Researcher: The target is a DUF756 domain-containing protein from Streptomyces, possibly just one domain of it.

Target sequence: MTDADGGSVARMRVTNRGTDSLELILEPYGSDHWLRPRETFVVVAYGFGDADPFEVEHEPAVVTVHLGGHGHVTDVRGDGVACAHGRPETCEETPV

Starting minibinder: SAAYRAYIGYILADVLRGEGRSESRFMRLLREALLREAERLGVDVEEGTERFYALSREEKRRARREYRRIVEAVERQ

Structure prediction before any mutation:
Amino acid sequence: MTDADGGSVARMRVTNRGTDSLELILEPYGSDHWLRPRETFVVVAYGFGDADPFEVEHEPAVVTVHLGGHGHVTDVRGDGVACAHGRPETCEETPV
Amino acid sequence: SAAYRAYIGYILADVLRGEGRSESRFMRLLREALLREAERLGVDVEEGTERFYALSREEKRRARREYRRIVEAVERQ
């Protein structure tokens, strides 16, 4: 798959098959995303050149995706996903 | 905060691993901003990374929230 933006585009679908919220962290942006049970998000990467487009780390209830270049997260329609979408009530906001 | 300092080291290491590929203006500016922040805070990349992995999920989340201010500032440039 290629994109006229100067290279390949890679897409990776992440589906939460569990019964609880799944946290998806996108580095180096530091953005949090939460998938409700059965939800699928698409991680889109570009500008990765020779690097792997994704490096994925799994922990209980958390998936962290490190991009080899540039990217973002969308729903399956390609629309952006709000930061608070699907966030469980048990997560506390950090005071600043 | 200690968690924030750890995160800065961790994320700078991440960004430096990708340096040298096709680099967007955003990624270049982010790298530069992180280098300045690490210098300002006296953060060692390797030490920060090790400390980051020792943080709880809650501590990591707080650090990421603080870090996002840098990302947002870069995006406004």

Modeller: All the structures and outcomes here are computed predictions of the binding interface, not measurements.

Researcher: The first mutant is Y67G. The binder's Tyr67, in helix 4, hydrogen-bonds to the backbone of target Pro28 and rests against Pro28 and Gly30. What happens?

Modeller: The substitution is predicted to diminish binding, so the starting design remains the incumbent, the best so far. Gly67 makes no lasting contact, and binder Arg64 loses its salt bridge to target Glu23. New contacts elsewhere apparently cannot make up for the missing ring and hydroxyl.

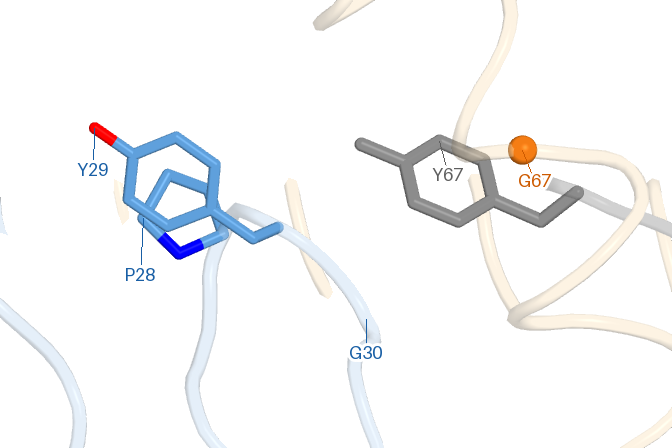
Y67G beside target Pro28, Tyr29 and Gly30, with the old side chain gray, the new one orange and target residues blue. Only one of the repeated predictions is pictured each time, with dashes for its possible hydrogen bonds; the text follows the consensus of the predictions, so the two can differ.

Researcher: What about S24R/R68A? Binder Ser24, in a loop, grazes target His70, while Arg68 in helix 4 lies against target Gly30.

Modeller: This pair is predicted to diminish binding sharply, and the binder has no reliable placement. Added bulk in the loop or the loss of Arg68's reach could be responsible, but their effects cannot be separated.

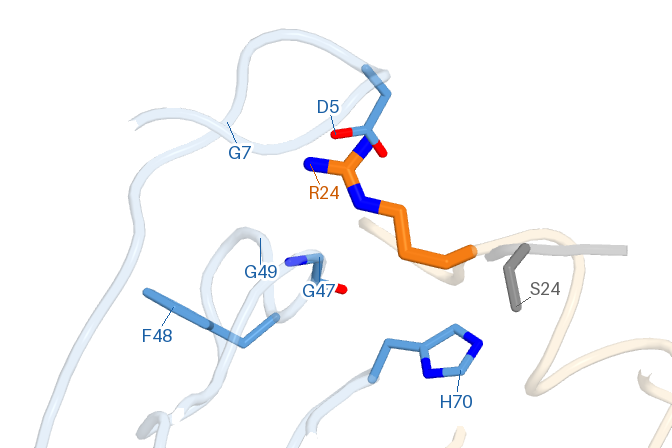
S24R with target Asp5, Gly7, Gly47, Phe48, Gly49 and His70.

Researcher: In helix 2, binder Phe26 sits against target Tyr29 and His70. How does F26Y fare?

Modeller: The added hydroxyl is predicted to diminish binding. Tyr26 keeps Tyr29 but loses His70, which binder Met27 picks up while leaving target Pro28. The site probably suits a wholly nonpolar ring.

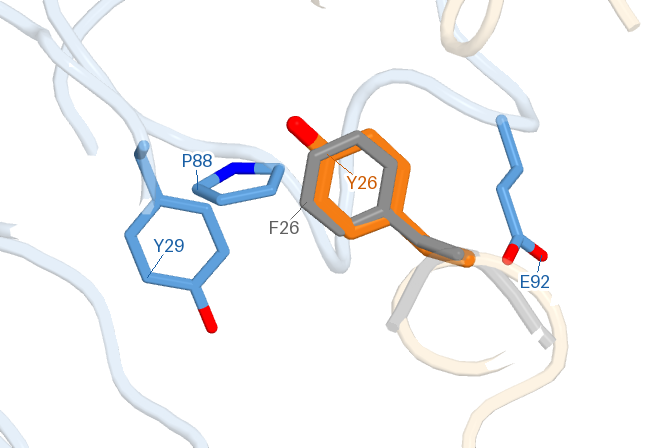
F26Y near target Tyr29, Pro88 and Glu92, with the old binder superimposed on the new pose.

Researcher: Take G18V/S22K. Neither binder Gly18, in helix 1, nor Ser22, in the following loop, touches the target consistently.

Modeller: Together they are predicted to boost binding, and this mutant becomes the incumbent. Val18 settles against target Gly68, while Lys22 has no regular partner in this structure. Valine may add nonpolar contact, and lysine may suit the acidic target, but neither can be credited alone.

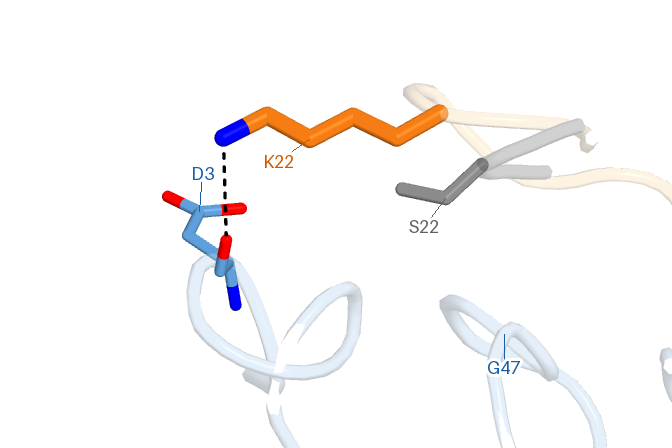
S22K with target Asp3 and Gly47.

Researcher: In this incumbent, binder Arg68 hydrogen-bonds to the backbone of target Tyr29 and leans on Gly30. What does R68F do?

Modeller: It is predicted to diminish binding greatly. Phe68 only brushes Tyr29. The exposed backbone there seems to call for a long, flexible hydrogen-bond donor, and phenylalanine cannot serve as one.

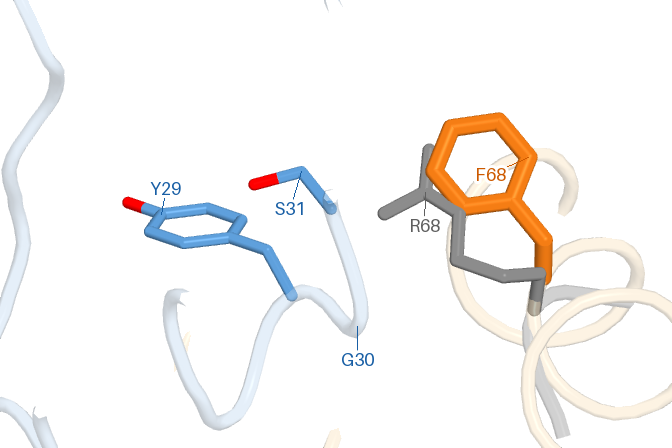
R68F with target Tyr29, Gly30 and Ser31.

Researcher: And R64Y? Binder Arg64, in helix 4, forms salt bridges with target Glu23 and Asp32 and lies across Ile25 and Gly30.

Modeller: That is predicted to diminish binding severely. The binder takes a different pose, with Tyr64 just skimming target Val44 and His72. Arginine's charge between the acidic strand residues probably anchors the original arrangement.

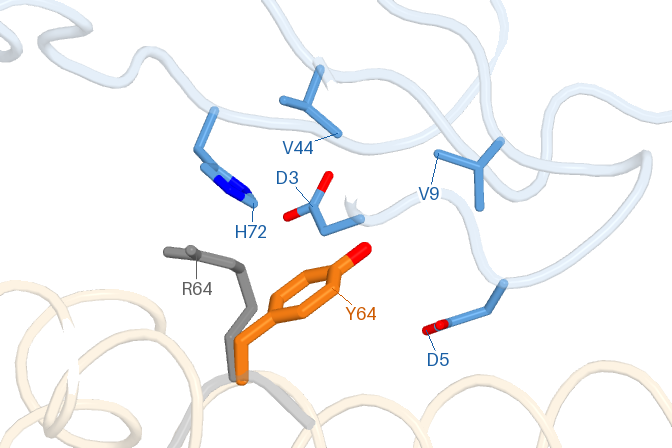
R64Y near target Asp3, Asp5, Val9, Val44 and His72, with the old binder overlaid on the new pose.

Researcher: Binder Leu30, in helix 2, presses against target Pro28. What comes of L30A?

Modeller: Shortening it is predicted to diminish binding. Ala30 no longer holds contact with the target, presumably leaving part of the proline's nonpolar ring uncovered.

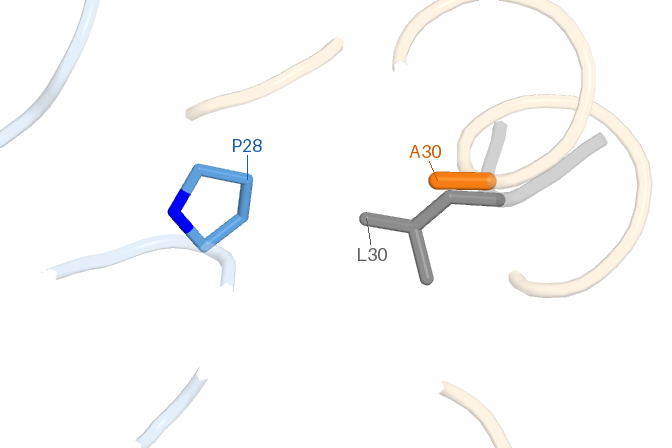
L30A with target Pro28.

Researcher: Consider D14P, in helix 1. Binder Asp14 both hydrogen-bonds to target His66 and rests on it.

Modeller: Proline is predicted to boost binding, giving a new incumbent. Pro14 still touches His66, and binder Tyr10 gains a hydrogen bond and close contact with target Glu57. Proline usually strains a helix, but removing a negative charge near target Glu27 and Glu55 may outweigh that.

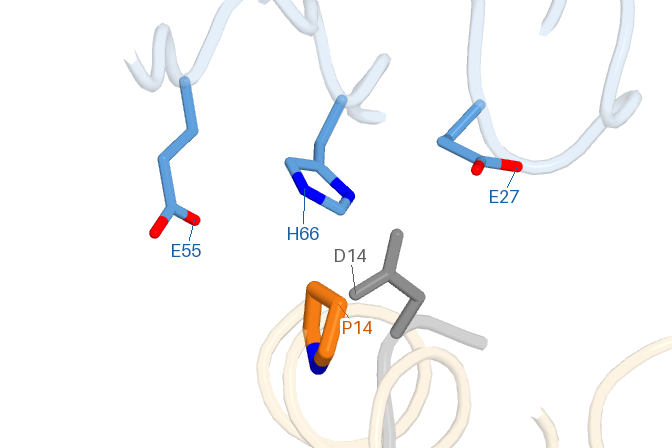
D14P with target Glu27, Glu55 and His66.

Researcher: Binder Met27, in helix 2, now spans target Pro28 and Gly69. How about M27I?

Modeller: Here the swap is predicted to diminish binding. Ile27 keeps Gly69 but lets go of Pro28. In this setting, the longer, unbranched methionine seems better able to reach both loops.

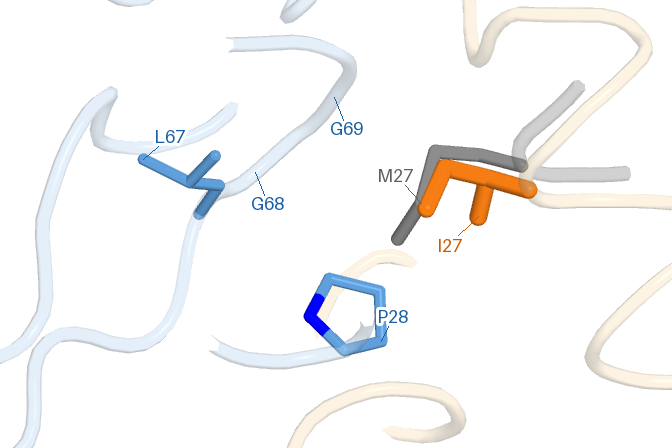
M27I with target Pro28, Leu67, Gly68 and Gly69.

Researcher: In helix 3, binder Tyr53 hydrogen-bonds to target Glu57. What is the outcome of Y53R?

Modeller: Arginine there is predicted to diminish binding substantially. Arg53 forms a salt bridge with target Glu55, but the binder sits in a different pose. The new pairing may come at the expense of the wider fit, so positive charge does not help everywhere on an acidic surface.

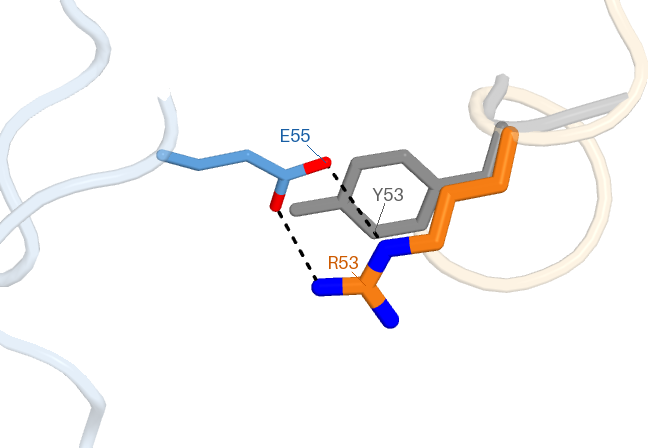
Y53R with target Glu55, the old binder aligned onto the new pose.

Researcher: Back at binder Tyr67, which touches target Pro28 and hydrogen-bonds to its backbone, what about Y67L?

Modeller: Like glycine, leucine is predicted to diminish binding. Leu67 finds no stable contact, and although binder Arg64 gains a salt bridge to target Glu27, Arg61 loses its own to Glu23. Both replacements suggest that the position needs tyrosine's reach and hydroxyl.

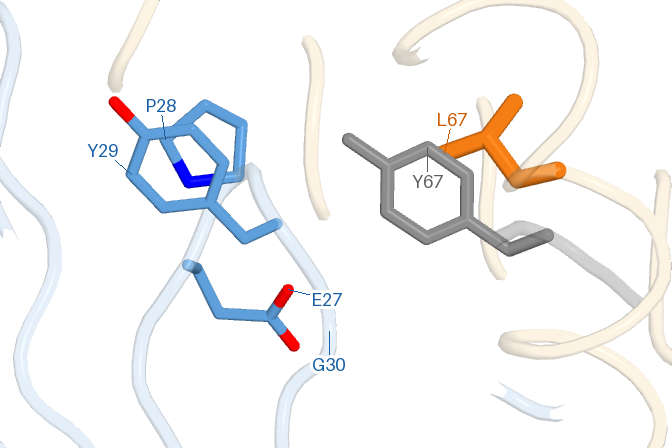
Y67L with target Glu27, Pro28, Tyr29 and Gly30.

Researcher: Binder Arg57, in helix 4, makes a salt bridge with target Glu23 and lies along Val62. And if it becomes methionine, R57M?

Modeller: The change is predicted to diminish binding. Met57 preserves the Val62 contact but cannot form the salt bridge, which points to the charge as the missing contribution.

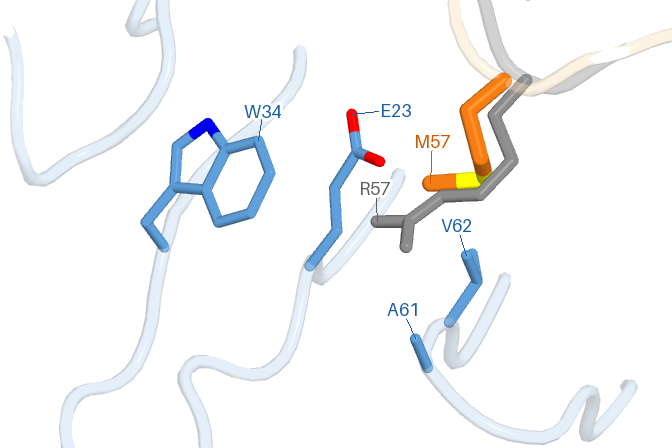
R57M with target Glu23, Trp34, Ala61 and Val62.

Researcher: What about R64S? In the incumbent, binder Arg64 pairs with target Glu23 and covers Ile25 and Gly30.

Modeller: Serine is predicted to diminish binding drastically, leaving no dependable pose. Neither a large neutral residue nor a small one replaces this arginine, so its charge is probably essential, perhaps along with its length.

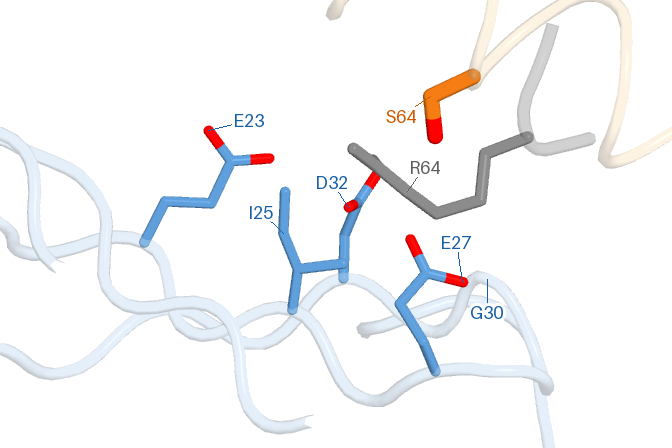
R64S with target Glu23, Ile25, Glu27, Gly30 and Asp32.

Researcher: Near the end of helix 4, binder Glu75 only just reaches target Tyr29. What does E75Q do?

Modeller: It is predicted to boost binding and takes over as the incumbent. Gln75 touches Tyr29 just as lightly, so the contacts offer no explanation. One possibility is less repulsion from the negatively charged target.

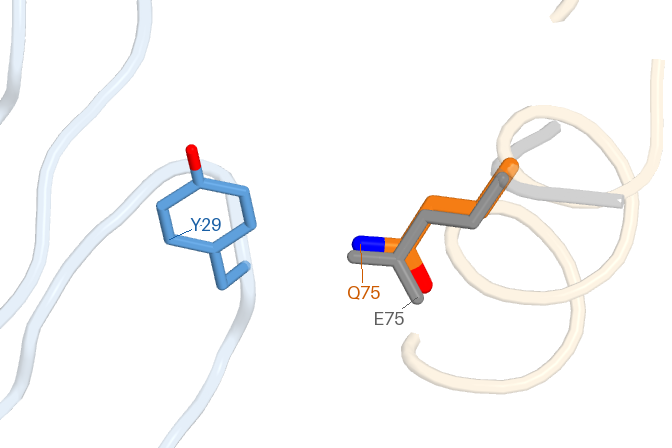
E75Q with target Tyr29.

Researcher: Binder Arg31, in helix 2, has no persistent target contact. How does R31A turn out?

Modeller: Even so, it is predicted to diminish binding. Ala31 also stays clear of the target, but binder Val18, Phe26 and Met27 lose contact with target Ala51, Pro28 and Gly69, respectively, while Tyr67 regains Gly30. Arg31 may help position its neighbours or supply long-range attraction.

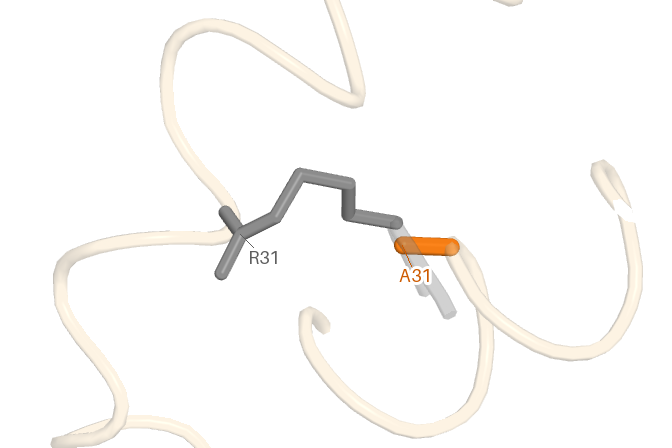
R31A, with no target residue near enough to be drawn.

Researcher: Take K22S/M27I. Binder Lys22 now has a salt bridge to target Asp50, and Met27 touches target Pro28 and Gly69.

Modeller: The pair is predicted to leave binding essentially unchanged, and the incumbent stays. Ser22 hydrogen-bonds to the backbones of target Gly47 and Gly68, and this time Ile27 reaches both Pro28 and Gly69. Binder Arg21 engages Asp50, while Val18 leaves Gly68. The rearranged loop may offset the cost M27I showed alone, though the incumbent has also changed since then.

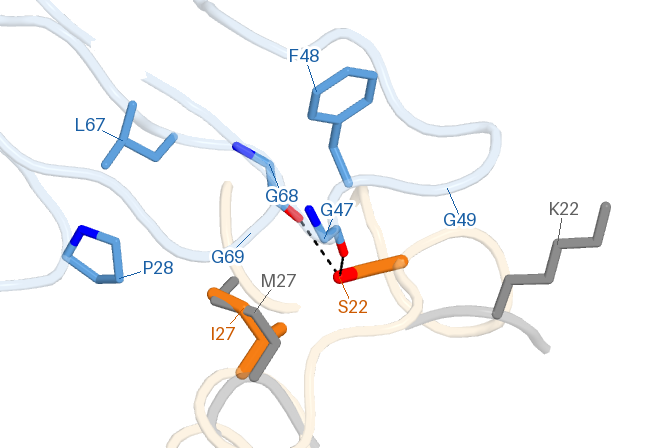
K22S/M27I with target Pro28, Gly47, Phe48, Gly49, Leu67, Gly68 and Gly69.

Researcher: Which design comes out best overall?

Modeller: The one carrying D14P/G18V/S22K/E75Q. It has a confidently modelled interface and is predicted to bind far better than the starting design.

Final sequence: SAAYRAYIGYILAPVLRVEGRKESRFMRLLREALLREAERLGVDVEEGTERFYALSREEKRRARREYRRIVEAVQRQ

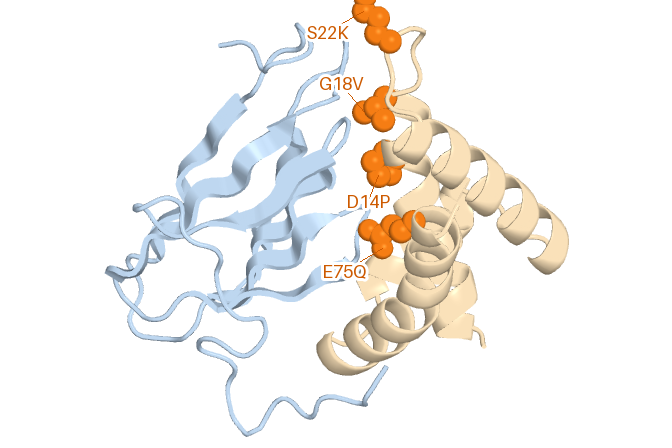
The final complex, with the target pale blue, the binder pale orange and side chains that differ from the start as orange spheres.

Researcher: So what does this target want from a binder?

Modeller: The predictions favor long, positively charged side chains facing its acidic strands. Binder Arg64 appears central, pairing with target Glu23 and Asp32, and Arg57 and Arg61 join it at Glu23. Binder Tyr67 and Arg68 supply hydrogen bonds to the target's backbone from Pro28 to Gly30, while nonpolar Phe26, Met27 and Leu30 cover Pro28. Along helix 1, binder Tyr7 and Tyr10 hydrogen-bond to target Glu27, Glu57 and His66.

They also favor neutral residues over acids at binder positions 14 and 75, and Val18 with Lys22 over the starting pair, although serine at 22 is tolerated alongside Ile27. They argue against replacing Arg57, Arg64 or Arg68 with neutral residues, shrinking Leu30 or Tyr67, adding a hydroxyl to Phe26, putting arginine at 53, or trimming Arg31 merely because it makes no direct contact.